# Substitutions in a minibinder against a tRNA nucleotidyltransferase domain protein

The target was a tRNA nucleotidyltransferase/poly(A) polymerase RNA and SrmB-binding domain-containing protein from environmental samples.

Target sequence: MECGEMLERVSRERIGAEMQHILTGGNVGEIVAVMSESGTLERVLPGIRTTTEPAFGSDFVVNLAMLCSAEDDDGGALAEKLRGALVLAKEPLRAISFLHDAASASLLAEIGSLRRFKAAIPEAWQESFISYSEGLGRDLGGFRSALSSLEDLRAGNKPLVDGNMLVDATGLEPGPRMGRLKGWLHRVQVERDLSSSDEVLSLLRELDWNDSDHEEWLALSWP

Starting binder: MSEEEKKRRLILLPEEDENGNPVVAIKIVPDNEVKIEASPEASEESKKRAEEVGERLLELMSKQ

All structures and outcomes were computed predictions, and nothing was measured in a laboratory.

## Trial 1: Glutamate 37 to aspartate

Glu37, on the binder's third strand, grazed target Leu7. Shortening it to aspartate left predicted affinity about the same, and the starting design remained the running best. Asp37 rested against target Met6, apparently to little advantage.

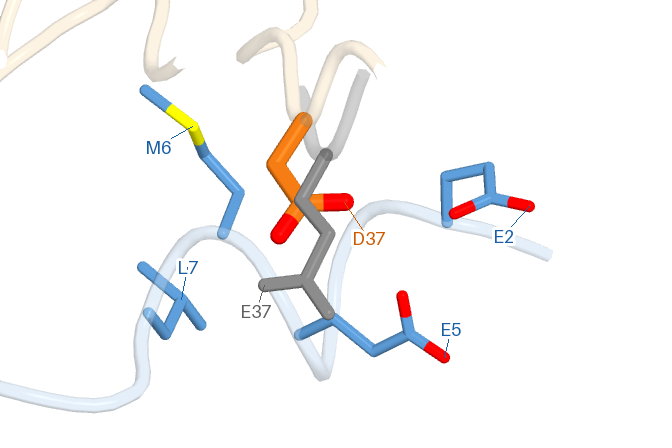
Glutamate 37 (gray) to aspartate (orange), with target Glu2, Glu5, Met6 and Leu7 in blue. In every panel, a dashed line is a polar contact in that particular model; a bond that most other predictions lack is treated as absent in the text.

## Trial 2: Leucine 57 to lysine

Leu57, in the binder's second helix, lay against target Val34. With lysine there, the design ranked far worse. The complex could not be modelled reliably, but placing a charge against a nonpolar surface was a likely cause.

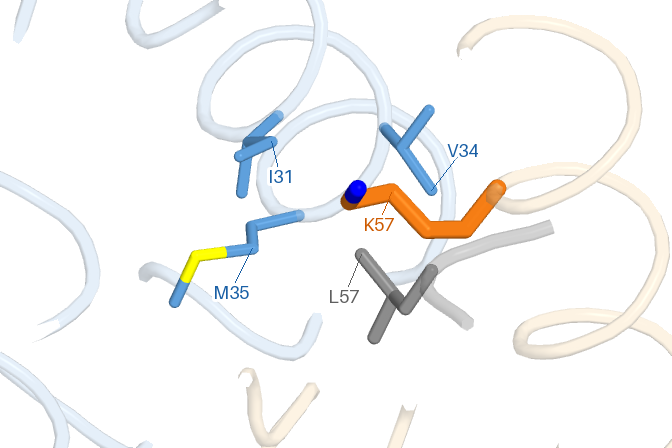
Leucine 57 to lysine, with target Ile31, Val34 and Met35.

## Trial 3: Leucine 57 to tyrosine

The same leucine, beside target Val34, became tyrosine. Predicted affinity was lower, although Tyr57 hydrogen-bonded to target Glu18 and met Ile22 and Ile31. Together with the lysine result, this suggested a site suited to a moderately sized, wholly nonpolar side chain.

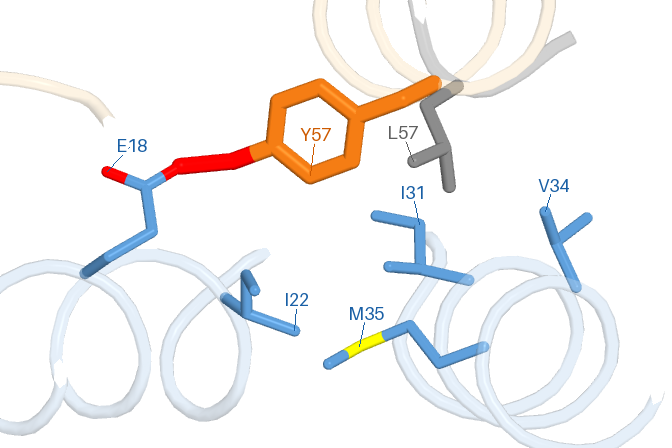
Leucine 57 to tyrosine, with target Glu18, Ile22, Ile31 and Val34.

## Trial 4: Valine 24 to isoleucine

Val24, on the binder's second strand, made marginal contact with target Leu7. Isoleucine did not appreciably change the ranking and was not kept. It too only brushed Leu7. Elsewhere, binder Arg8 gained a hydrogen bond to target His21 and binder Leu10 met target Glu18, without evident benefit.

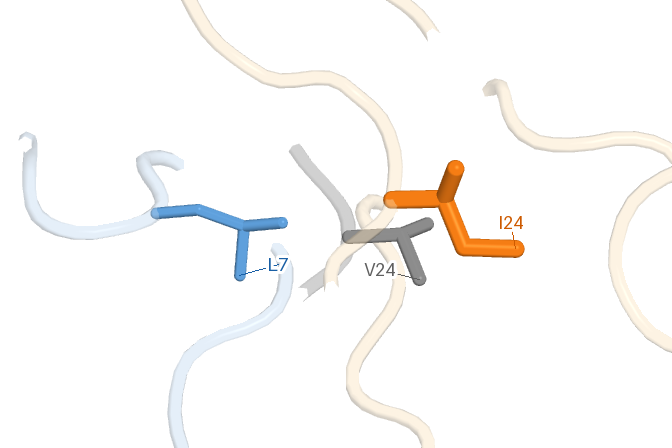
Valine 24 to isoleucine, with target Leu7.

## Trial 5: Arginine 9 to glutamine

Arg9, on the binder's first strand, leaned against target Glu18. Glutamine was predicted to be harmless but offered no gain. Gln9 only skimmed target Arg14 and Glu18, while binder Arg8 formed a salt bridge with Glu18 and binder Leu10 settled against it, perhaps compensating.

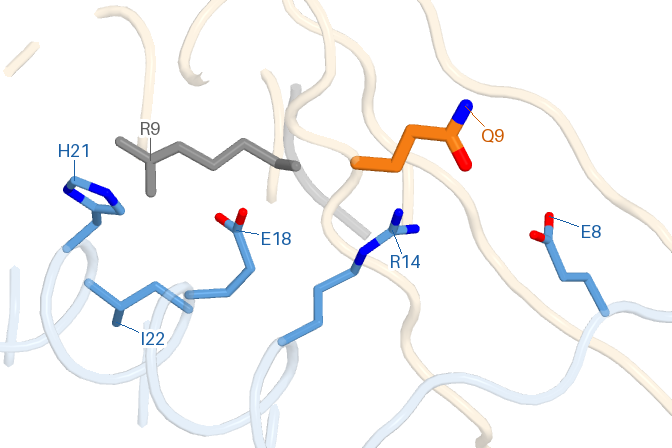
Arginine 9 to glutamine, with target Arg14, Glu18 and His21.

## Trial 6: Leucine 13 to proline

Leu13, also on the first strand, had only glancing contact with target Ser38, Thr40 and Arg43. Proline was expected to enhance affinity, and this design became the running best.

Pro13 nestled against target Ile15, Arg43 and Val44, with a backbone hydrogen bond to Arg43. Binder Ile11 gained a backbone hydrogen bond to target Glu18, binder Glu16 moved its salt bridge from target Arg43 to target Arg9, and binder Met61 lost contact with target Ile22 and Ile31. Proline restricts backbone rotation, so it may have held the strand in a shape that fitted the target helices better.

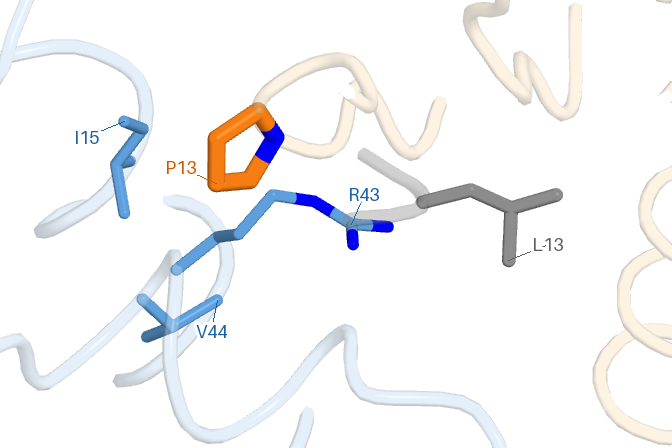
Leucine 13 to proline, with the old binder superimposed on the new pose beside target Ile15, Arg43 and Val44.

## Trial 7: Lysine 6 to arginine

Lys6, in the binder's first helix, had no consistent contact with the target. The arginine variant ranked level with the running best and was set aside. Arg6 preserved the charge and likewise found no lasting partner.

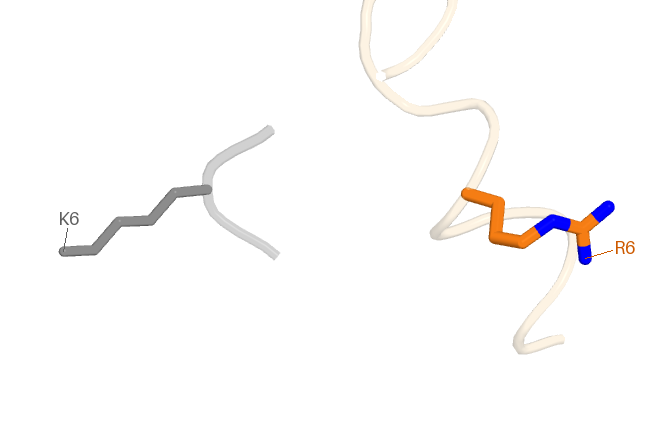
Lysine 6 to arginine, with the old binder superimposed on the new pose and no target residue near enough to show.

## Trial 8: Glutamate 37 to tyrosine

Binder Glu37, at the fringe of target Leu7, became tyrosine. Predicted affinity hardly moved. Tyr37 made fuller contact with Leu7, but as with aspartate, extra contact here seemed to count for little.

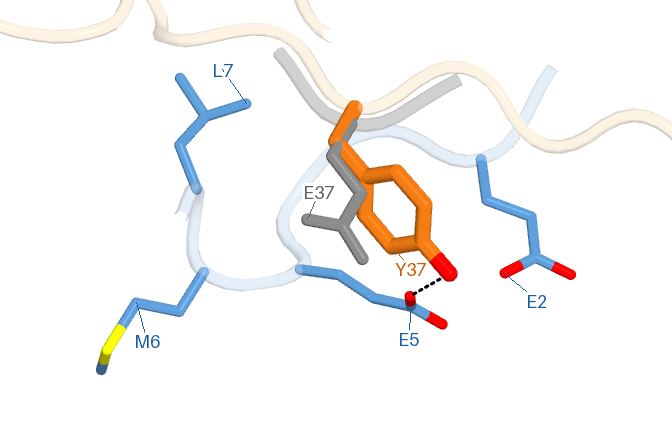
Glutamate 37 to tyrosine, with target Glu5, Met6 and Leu7.

## Trial 9: Arginine 9 to alanine

In the running best, binder Arg9 sat near the like charge of target Arg14. Trimming it to alanine was predicted to be harmful. Ala9 removed that possible repulsion but scarcely reached target Glu18. Since glutamine had been tolerated in the starting design, side-chain length or polarity may have mattered more than charge.

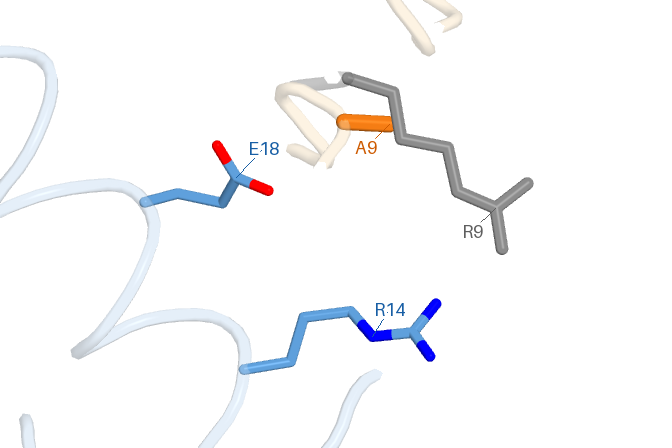
Arginine 9 to alanine, with target Arg14 and Glu18.

## Trial 10: Leucine 10 to methionine

Leu10, on the binder's first strand, rested on target Glu18 and Ile22. Methionine ranked about equally, so leucine stayed. Met10 touched the same residues, as was reasonable for a nonpolar side chain of similar size.

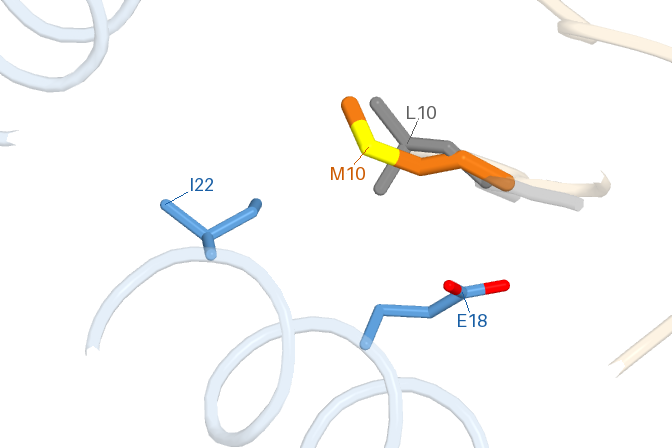
Leucine 10 to methionine, with target Glu18 and Ile22.

## Trial 11: Alanine 38 to proline

Ala38, on the binder's third strand, lightly touched target Glu5 and Leu7. Proline was expected to reduce affinity sharply. No dependable model of the complex emerged, so contacts could not explain the loss. Proline lacks the backbone amide hydrogen used in strand pairing and may have disrupted the binder's sheet.

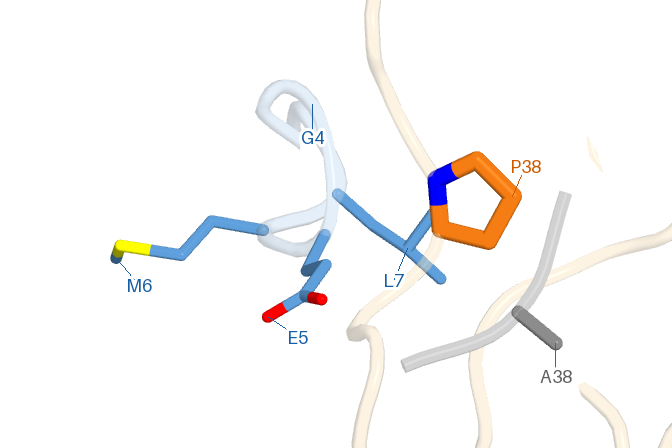
Alanine 38 to proline, with the variant superimposed on the earlier pose beside target Glu5, Met6 and Leu7.

## Trial 12: Glutamine 64 to lysine

The binder's C-terminal Gln64 lay against target Gly25 and Gly26 and hydrogen-bonded to the Gly26 backbone. Lysine was predicted to be neutral and was not adopted. Lys64 held no persistent contact, which suggested that these terminal interactions were dispensable.

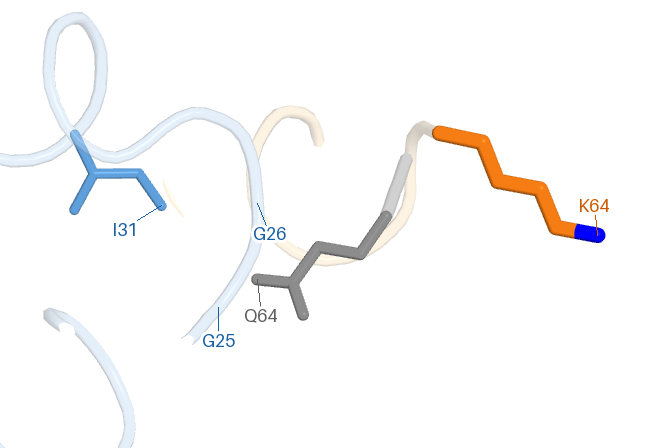
Glutamine 64 to lysine, with target Gly25, Gly26 and Ile31.

## Trial 13: Proline 14 to phenylalanine

Pro14, on the binder's first strand, made a backbone hydrogen bond to target Arg43. Predicted affinity was higher with phenylalanine, which joined Pro13 in the running best.

Phe14 itself only grazed target Ser38, Thr40 and Arg43. Binder Leu12 gained contact with target Met35, and binder Glu16 with target Arg43, while Pro13 lost its hydrogen bond to Arg43 and its contact with target Val44. The benefit may therefore have come from a resettling of the strand more than from the ring's own contacts.

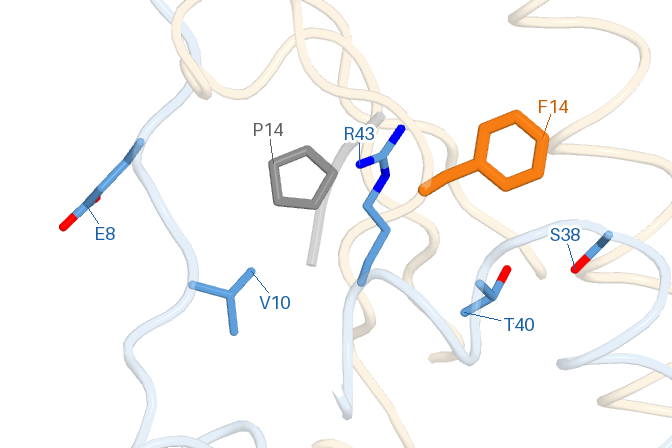
Proline 14 to phenylalanine, with target Val10, Ser38, Thr40 and Arg43.

## Trial 14: Alanine 38 to phenylalanine

Binder Ala38, now just brushing target Leu7, became phenylalanine. The design ranked worse, even though Phe38 reached target Cys3 and Gly4 and binder Asn21 gained a hydrogen bond to target Arg9. The contacts left the loss unexplained, but this strand position seemed to tolerate neither bulk nor proline's constraint.

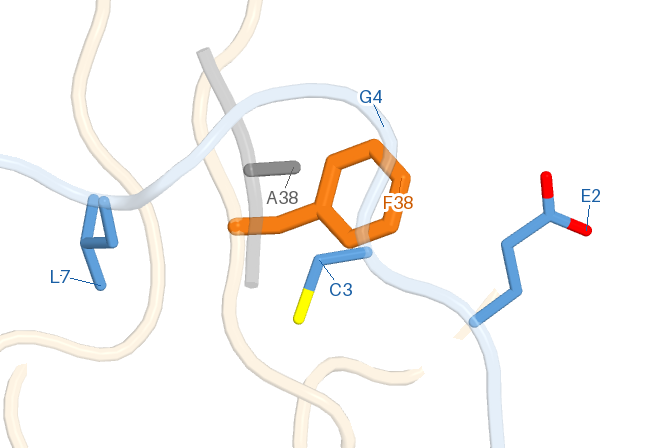
Alanine 38 to phenylalanine, with target Cys3, Gly4 and Leu7.

## Trial 15: Lysine 6 to arginine

Binder Lys6, still without a regular target partner, became arginine in the design carrying Phe14. Predicted affinity was essentially unchanged, and lysine stayed. Arg6 formed no stable contact either, consistent with a position outside the interface.

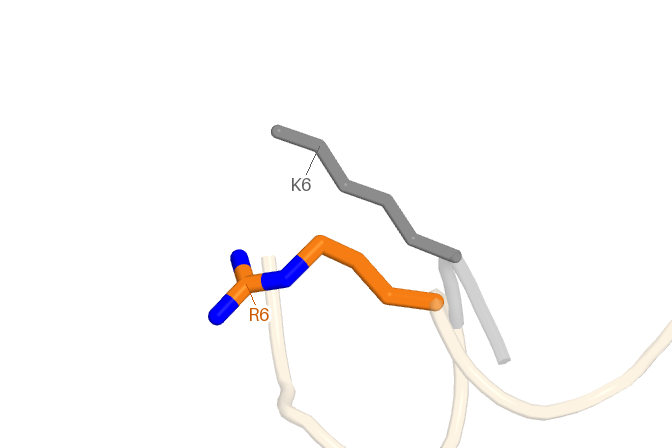
Lysine 6 to arginine, with no target residue near enough to show.

## Trial 16: Leucine 12 to phenylalanine

Leu12, on the binder's first strand, fitted against target Met35 and Thr40. Phenylalanine was predicted to be very harmful. Phe12 kept both contacts and reached target Ile22, which binder Leu10 no longer touched, while binder Asn21 gained a hydrogen bond to target Arg9. The larger ring probably crowded a site that leucine already filled well.

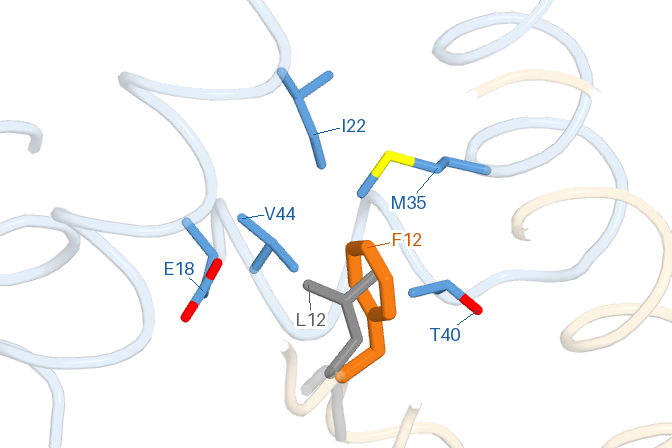
Leucine 12 to phenylalanine, with target Ile22, Met35 and Thr40.

## Trial 17: Valine 53 to threonine

Val53, in the binder's second helix, sat against target Ser38. Threonine ranked about the same, leaving the running best in place. Thr53 kept the contact, plausibly because it shares valine's branched shape and its hydroxyl was acceptable beside a serine.

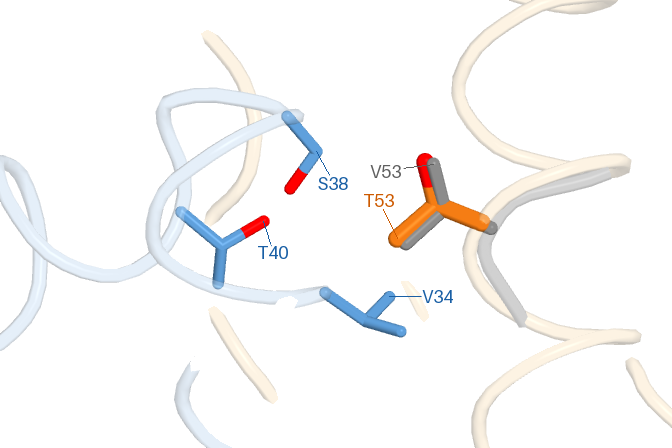
Valine 53 to threonine, with target Val34, Ser38 and Thr40.

## The overall best design

The best design carried two substitutions, leucine 13 to proline and proline 14 to phenylalanine. It ranked far better than the start, and its interface was predicted with confidence.

Final binder: MSEEEKKRRLILPFEEDENGNPVVAIKIVPDNEVKIEASPEASEESKKRAEEVGERLLELMSKQ

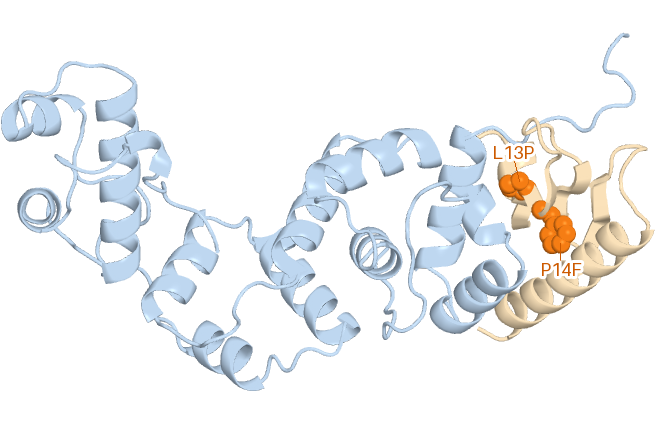
The whole final complex, with the target pale blue, the binder pale orange and the substituted Pro13 and Phe14 side chains as orange spheres.

## What this target wants from a binder

In the predictions, the binder's first strand and second helix carried most of the interface. Along the strand, Leu10 met target Glu18 and Ile22, Leu12 met target Met35 and Thr40, and Pro13 met target Ile15 and Arg43. Binder Ile11 lay against target Val10 and Arg14 with a backbone hydrogen bond to Glu18, and binder Glu16 formed a salt bridge with target Arg43. From the helix, Val53, Arg56, Leu57 and Leu60 covered target Glu30, Ile31, Val34 and Ser38.

The predictions favored medium-sized nonpolar side chains at the center of this surface: leucine or methionine at binder position 10, and leucine at 12 and 57. They also favored proline at 13 and, alongside it, phenylalanine at 14. Position 9 accepted arginine or glutamine, and position 53 valine or threonine. The substitutions tried at 6, 24, 37 and 64 made little difference.

The predictions disfavored phenylalanine at 12, lysine or tyrosine at 57, alanine at 9, and proline or phenylalanine in place of the small Ala38. Several of these variants gained contacts yet ranked worse, so the fit of a side chain to its site appeared to be a better guide than added contact alone.